The starting design is a 70-residue minibinder that lies against a largely helical surface of its target, a putative PIN family toxin of a toxin-antitoxin system from Cytophagales. All structures and binding outcomes described here are computed from modeled complexes, not measured.

Target sequence: MKVVLDTNIVFSAILNSNGLIGELLFNSEEQFEFYSSEYIIDELTKYKSKLRSLTKMSEEKIDVSIYQVLKNIDLISMVAISEIHWKRAYELAFDVDEDDTPFVATAIGLEASIWTGDKKLINGLRTKGFRDIYTTAELYELRA

Starting binder sequence: MKFYTVKVRFRDNDGRLIERLFPIFVPDDATDEEVVRVAEAKQKRVLLEEFGVTDAEKRVREQIVTPLFQ

The predicted pose of the binder on its target:
């Protein structure tokens, strides 16, 4: 089953790999294929800057955590997803959170599900007929 | 809608050279001038909200606006 991670799931795993997100990401190779948009790399710049300003973690420790998380995720170029799929993604996301458009486009282009903790996004997309979008708990139940 | 990527290189408040890449979304009938205005508005918001940069015009070293599709 193909699953696209949003920004917040990836960053939660980087900050704390010992919870249910880490369990799914590191121990589900036979059940799930994990993807995200290359846009996540840009979002990582935001989090690294914030972590340096708010914590005493070394850049080396932050970089190691990023590497461990990203090695389990295939990043998809924004141009690898067709314009038709981008248009559909924008129609789904624009009035919920248009900045999620790259992740929705990636999911449509791969025929994948979305993994997110954002219940507003889940409800907004489900109301519009995109139902293959799951919380961490729901994805854990699907693994079984 | 038309889709563009915006690449911006700027100096943050610590003097570090930062690169951000983000999409923008514009109506199909948008002129090149309108695309630039949307890109600049989002750039200013990103620099302010995410990096605390209030003087974006003095900090931006490069801005490239590219259609996602040709």
């Amino acid at each position: 089953m193909k699953v696209v991670l949003d920004t917040n799931i990836v960053f939660s795993a980087i900050l704390n790999s010992n919870g249910l997100i880490g369990e799914l990401l590191f121990n589900s190779e036979e059940q799930f294929e994990f993807y995200s948009s290359e846009y996540i790399i840009d979002e990582l710049t935001k989090y690294k800057s914030k972590l340096r300003s708010l914590t005493k973690m070394s850049e080396e420790k932050i970089d190691v955590s990023i590497y461990q998380v990203l090695k389990n995720i295939d990043l998809i170029s924004m141009v690898a997803i067709s314009e038709i799929h981008w248009k559909r993604a924008y129609e789904l996301a624009f009035d919920v959170d248009e900045d999620d458009t790259p992740f929705v486009a990636t999911a449509i282009g791969l025929e994948a599900s979305i993994w997110t903790g954002d219940k507003k996004l889940i409800n907004g997309l489900r109301t519009k007929g995109f139902r293959d979008i799951y919380t961490t708990a729901e994805l854990y139940e699907l693994r079984a | 809608m038309k889709f563009y990527t915006v690449k911006v290189r700027f100096r943050d408040n610590d003097g570090r050279l930062i690169e951000r890449l983000f999409p923008i979304f514009v109506p199909d009938d948008a002129t090149d001038e309108e695309v630039v205005r949307v890109a600049e508005a989002k750039q200013k918001r990103v620099l302010l909200e995410e990096f605390g940069v209030t003087d974006a015009e003095k900090r931006v070293r490069e801005q490239i606006v590219t259609p996602l599709f040709q």

Near the binder's ends, Met1, Phe3, Leu68 and Phe69 cover the stretch of target from Met78 to Tyr90. Along the binder's second strand, Arg16 pairs with target Glu59, Arg20 and Leu21 meet target Asp42, Pro23 rests on target Tyr39 and Pro102, and Phe25 reaches target Tyr90, Glu98 and Thr101. From the binder's helix, Lys42 and Glu50 form salt bridges with target Asp99 and Lys46, respectively. Each round mutates the best design so far, called the template, and is compared with it.

Round 1 combines F3P, D12N and L21T. Binder Phe3 lies against target Trp86, Lys87 and Tyr90, binder Asp12 has no consistent partner on the target, and the backbone of binder Leu21 hydrogen-bonds to target Asp42. In the model, these mutations appear to leave the binder far worse at binding, and they are discarded. No reliable bound arrangement emerges. Proline removes an aromatic ring and could distort the first strand, but its effect cannot be separated from the other two.

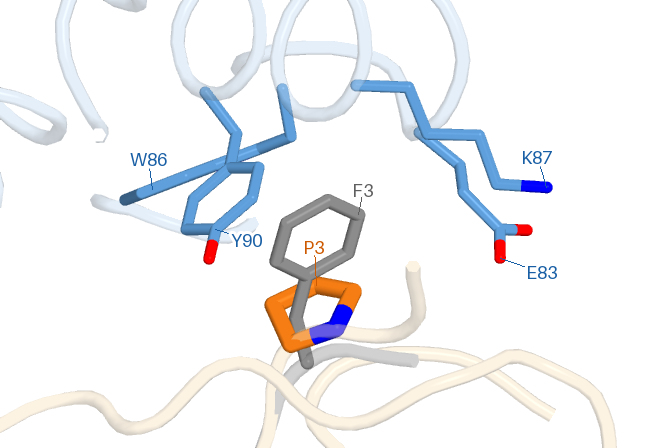
F3P is shown with the old side chain in gray, the new one in orange, and target Glu83, Trp86, Lys87 and Tyr90 in blue. Only one of the repeated predictions is pictured each time, with dashes for its possible hydrogen bonds; a bond that most other predictions lack is treated as absent in the text.

Round 2 makes T54P in a binder loop, where Thr54 has no lasting contact with the target. Engineered into the template, the mutation is predicted to tighten binding, and it is carried forward. Pro54 also stays clear of the target, so its contacts do not explain the gain. Proline restricts the backbone and may steady the loop.

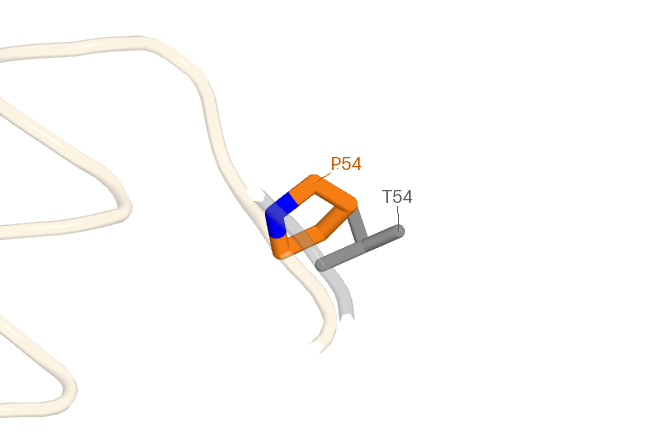
T54P is shown with no target residue near enough to be drawn.

Round 3 tests L68V in the binder's third strand, where Leu68 now sits against target Val79 and Trp86. With valine swapped in, the design ends up a much weaker binder in the prediction, and leucine stays. The binder can no longer be placed with confidence. Valine is hydrophobic but shorter, and probably cannot reach across this nonpolar patch.

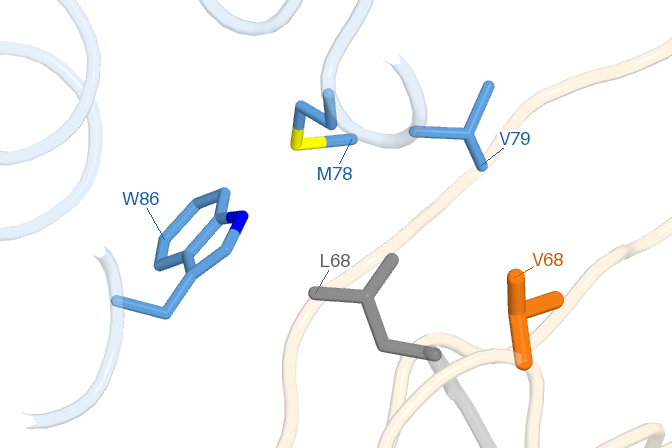
L68V is shown beside target Met78, Val79 and Trp86.

Round 4 introduces R20Y in the second strand. Binder Arg20 forms salt bridges with target Asp42 and Glu43, hydrogen-bonds to the Asp42 backbone, and lies along Asp42 and Thr45. As modeled, the mutation appears to leave the binder better at binding, and it joins the template. Tyr20 rests on target Asp42 and Lys46 and hydrogen-bonds to Glu43. Elsewhere, binder Phe22 loses contact with target Tyr39, and binder Glu50 no longer sits close to the like-charged target Glu43. Ring packing, a polar tip and reduced repulsion may together outweigh the lost salt bridges.

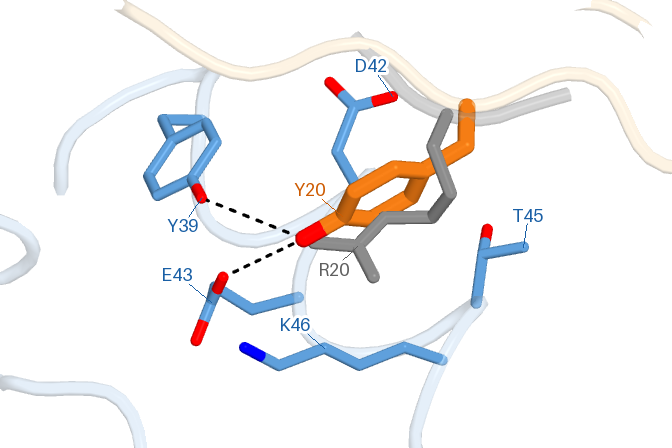
R20Y is shown among target Tyr39, Asp42, Glu43, Thr45 and Lys46.

Round 5 makes F3L, replacing the binder ring that touches target Trp86, Lys87 and Tyr90. Built into the template, the mutation loosens predicted binding and is not kept. Leu3 retains only Trp86, while binder Met1 picks up target Trp86 and Lys87. A smaller aliphatic side chain seems unable to span these helical turns as phenylalanine does.

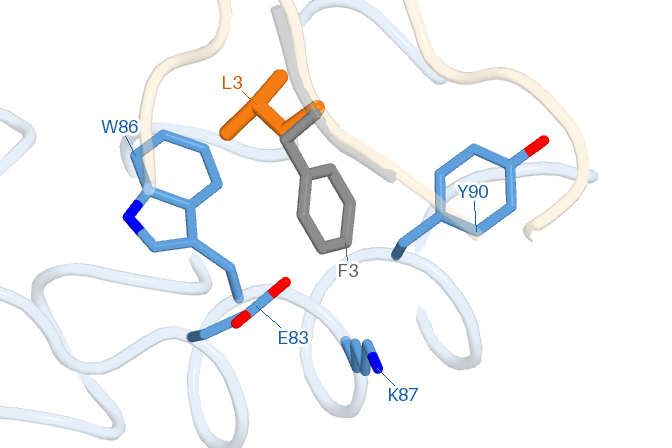
F3L is shown facing target Glu83, Trp86, Lys87 and Tyr90.

Round 6 places M1K at the binder's amino terminus, where Met1 leans on target Tyr90. With lysine swapped in, the design is expected to be a weaker binder, so methionine remains. Lys1 still touches Tyr90, and the contacts alone do not account for the loss. A charged group may be more costly to shield from water there.

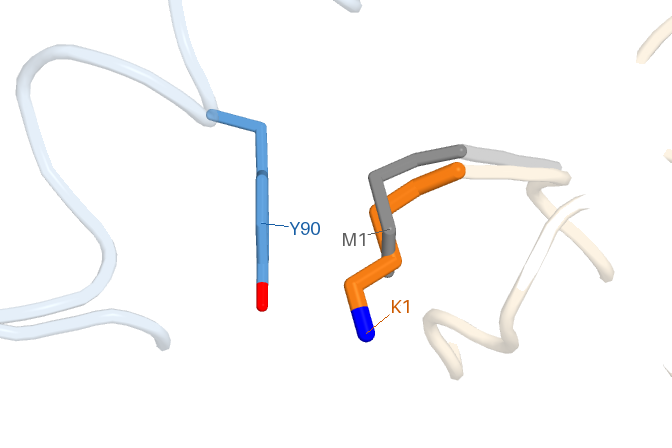
M1K is shown next to target Tyr90.

Round 7 tries L68K at the binder leucine that contacts target Val79 and Trp86. In the model, the mutation appears to leave the binder far worse at binding, and the template is unchanged. The complex has no dependable geometry. Lysine has ample length, but its charge probably suits this hydrophobic patch poorly.

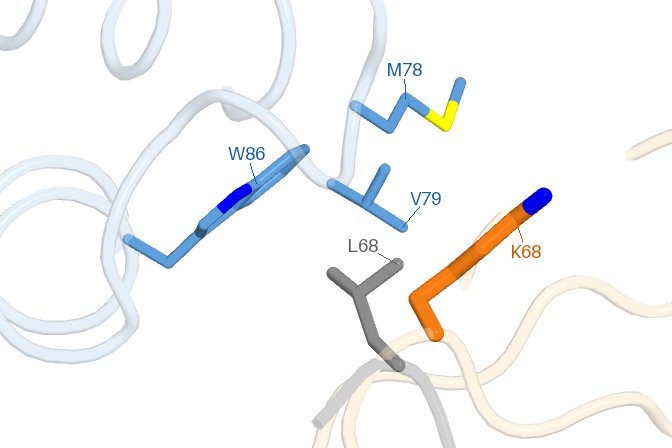
L68K is shown with target Met78, Val79 and Trp86.

Round 8 combines M1W, Y20W and F69W. Binder Met1 touches target Tyr90; binder Tyr20 meets target Asp42, Glu43 and Lys46; and binder Phe69 lies on target Ser82, Glu83 and Trp86. Engineered into the template, the set greatly loosens computed binding and is dropped. The tryptophans keep the same packing partners, and binder Phe51 gains target Thr45, but position 20 loses its hydrogen bond to target Glu43 and binder Leu68 loses target Val79. The bulkier rings may disturb the fit, though no single mutation can be blamed.

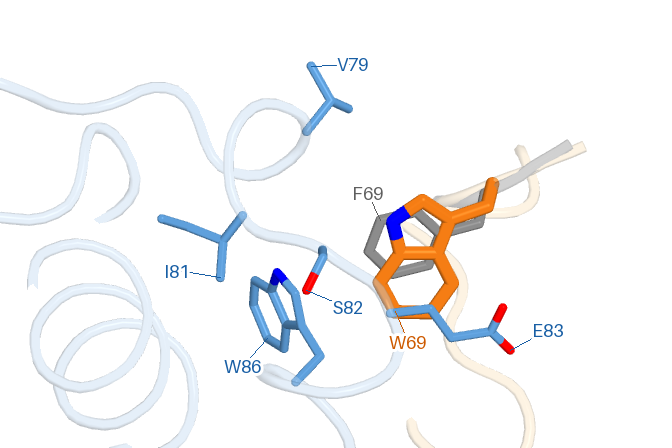
F69W is shown against target Val79, Ile81, Ser82, Glu83 and Trp86.

Round 9 tests L68M, again at the binder residue facing target Val79 and Trp86. With methionine swapped in, the design is predicted to bind about as well as the template, which keeps its leucine. Met68 holds Trp86 but not Val79, while binder Phe3, Phe25 and Phe51 gain contacts with target Glu83, Trp86 and Thr45, respectively. Taken with valine and lysine, this suggests that the position needs both reach and nonpolar character.

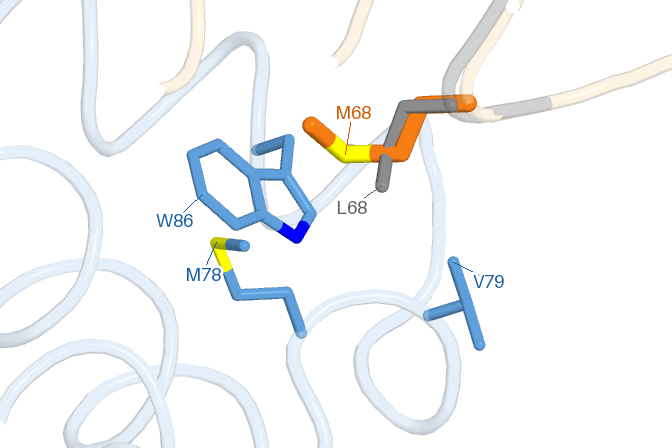
L68M is shown alongside target Met78, Val79 and Trp86.

Round 10 makes F51Q in the binder's helix, where Phe51 presses against target Lys46. As modeled, the mutation appears to leave the binder much worse at binding, and it is set aside. Gln51 only grazes Lys46, although binder Arg45 gains a salt bridge with target Asp99. The phenyl ring likely covers the hydrocarbon stem of the lysine in a way that a polar amide cannot.

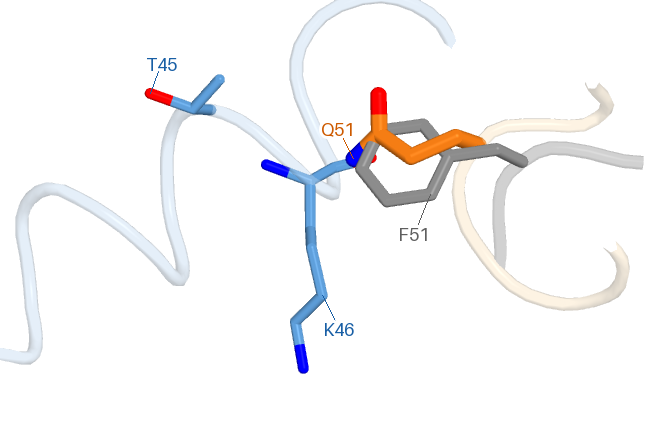
F51Q is shown near target Thr45 and Lys46.

Round 11 introduces E19L in the second strand, where binder Glu19 makes only glancing contact with target Thr45. Placed in the template, the mutation is predicted to loosen binding and is not retained. Leu19 is just as marginal, so the contacts offer no explanation. Exposing a hydrophobic side chain or removing a negative charge could contribute.

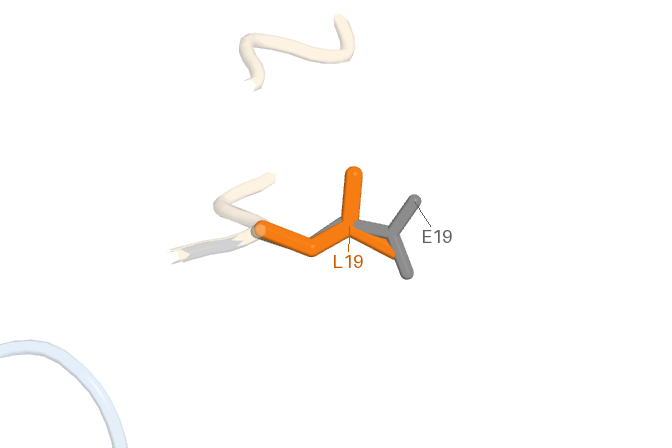
E19L is shown without target residues, none being close enough to draw.

Round 12 tries F3Y, adding a hydroxyl to the binder ring that meets target Trp86, Lys87 and Tyr90. With tyrosine swapped in, the design ends up a far weaker binder in the model, and phenylalanine stays. Tyr3 contacts target Glu83 and Trp86 but loses Lys87 and Tyr90. A new hydrogen bond from binder Tyr20 to target Lys46 and a contact between binder Phe25 and target Trp86 do not compensate. The hydroxyl may push the ring away from the same two partners that leucine gives up.

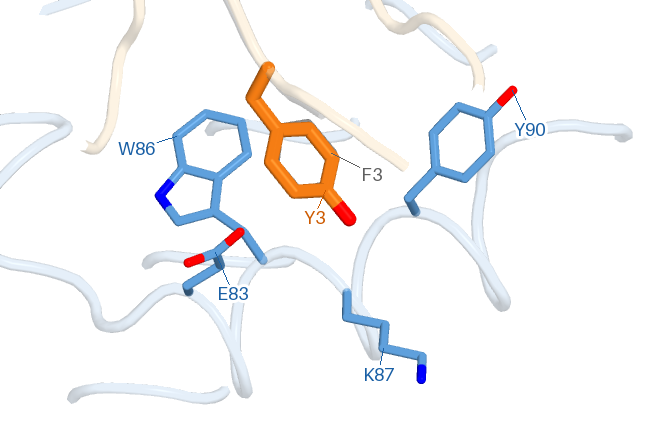
F3Y is shown with target Glu83, Trp86, Lys87 and Tyr90.

Round 13 makes F25L in the second strand, where binder Phe25 nestles among target Tyr90, Glu98 and Thr101. In the model, the mutation appears to leave the binder far worse at binding, and it is discarded. The binder's placement becomes too uncertain to assign contacts. A broad, flat ring is plausibly needed to fill the space beside target Tyr90.

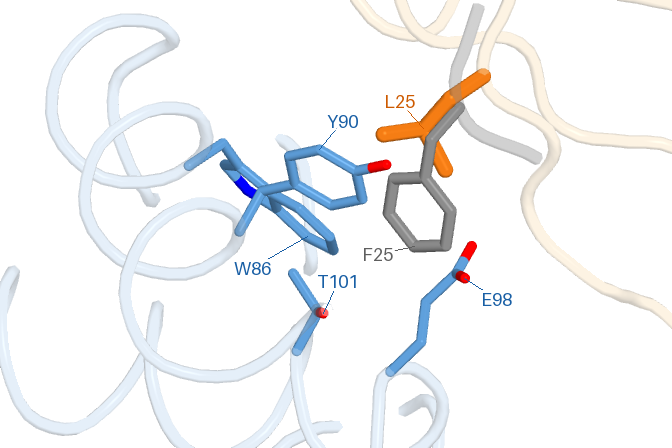
F25L is shown amid target Trp86, Tyr90, Glu98 and Thr101.

Round 14 tests L21V at the binder residue whose backbone hydrogen-bonds to target Asp42. Engineered into the template, the mutation loosens modeled binding and is not adopted. Val21 touches Asp42, but the hydrogen bond is gone. Branching next to the backbone may hinder the approach of the carboxylate; the threonine of round 1 is branched in the same way, though it is not tested alone.

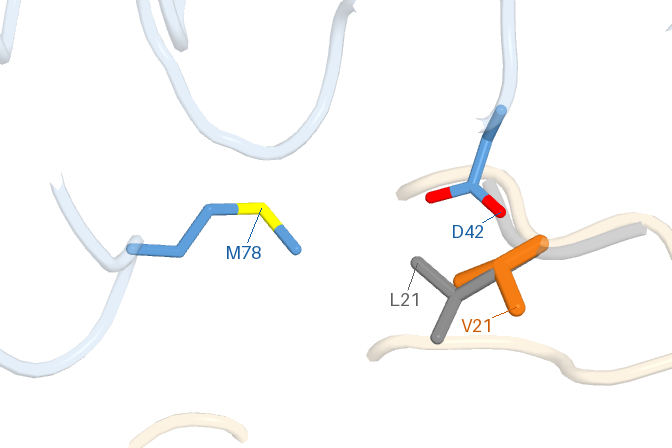
L21V is shown beside target Asp42 and Met78.

Round 15 places F69R in the third strand, where binder Phe69 covers target Ser82, Glu83 and Trp86. With arginine swapped in, the design is computed to be a much weaker binder, and the template stands. No convincing complex forms in the model. Although arginine could in principle pair with Glu83, the site seems to depend more on a nonpolar ring of suitable size.

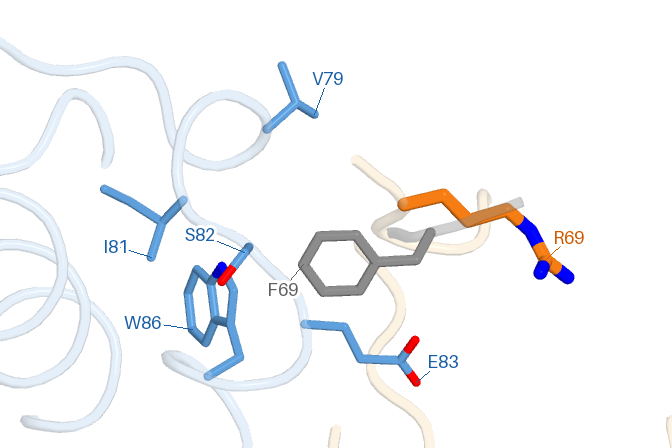
F69R is shown facing target Val79, Ile81, Ser82, Glu83 and Trp86.

Round 16 combines L21M, E50D and I64T. Binder Leu21 makes the backbone hydrogen bond to target Asp42, binder Glu50 now touches target Lys46 without a salt bridge, and binder Ile64, in the third strand, has no regular target contact. As modeled, the mutations appear to leave the binder better at binding, and all are carried forward. Met21 keeps the hydrogen bond and adds packing against target Asp42 and Met78. Asp50 forms salt bridges with target Lys46 and Lys50, binder Phe51 gains target Thr45, and binder Thr64 remains off the interface. Added packing and charge pairing are plausible causes, but the individual contributions are unresolved.

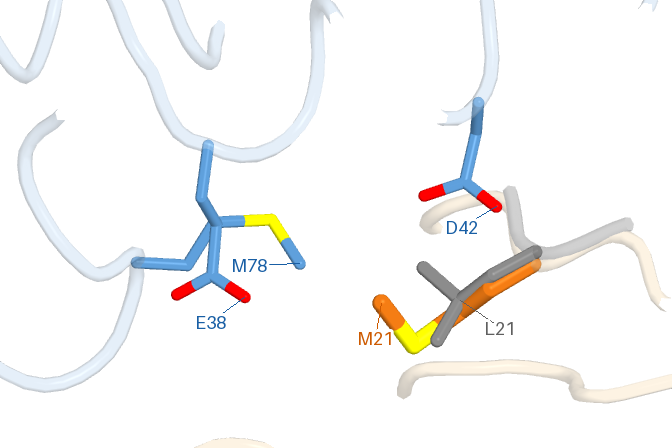
L21M is shown with target Glu38, Asp42 and Met78.

The best design overall carries R20Y, L21M, E50D, T54P and I64T. It is predicted to bind far better than the starting design, and its interface is modeled with confidence.

Final binder sequence: MKFYTVKVRFRDNDGRLIEYMFPIFVPDDATDEEVVRVAEAKQKRVLLEDFGVPDAEKRVREQTVTPLFQ

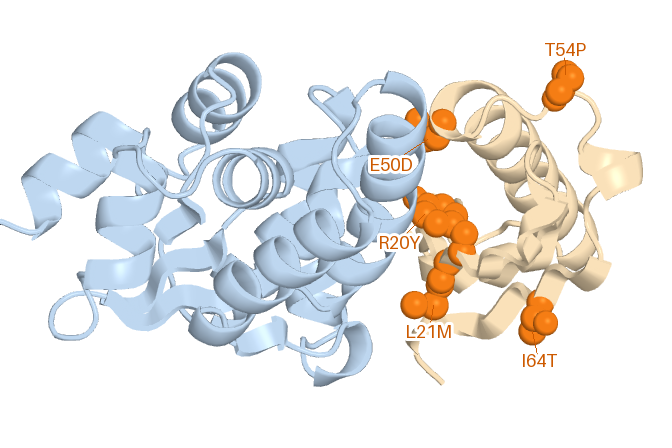
The whole final complex is shown with the target in pale blue, the binder in pale orange, and side chains that differ from the start as orange spheres.

Against this target, the predictions favor closely fitted hydrophobic side chains around target Trp86 and Tyr90: phenylalanine at binder positions 3, 25 and 69, leucine or methionine at 68, and methionine over lysine at 1. Along the target helix bearing Asp42 and Lys46, they favor phenylalanine at 51 and tyrosine at 20, which in the final model hydrogen-bonds to target Tyr39, Glu43 and Lys46. Position 21 does best with a residue that preserves the backbone hydrogen bond to target Asp42. Methionine there and aspartate at 50, facing the target's lysines, are supported only as a set with threonine at 64. Away from the interface, proline is preferred at 54. The salt bridges from binder Arg16 and Lys42 persist but are untested.

The predictions disfavor new charges at binder positions 1, 68 and 69, smaller side chains at 3, 25 and 68, valine at 21, leucine at 19 and a polar amide at 51. They also argue against treating aromatic residues as interchangeable, since tyrosine at 3 and the combined tryptophans at 1, 20 and 69 both sharply weaken modeled binding.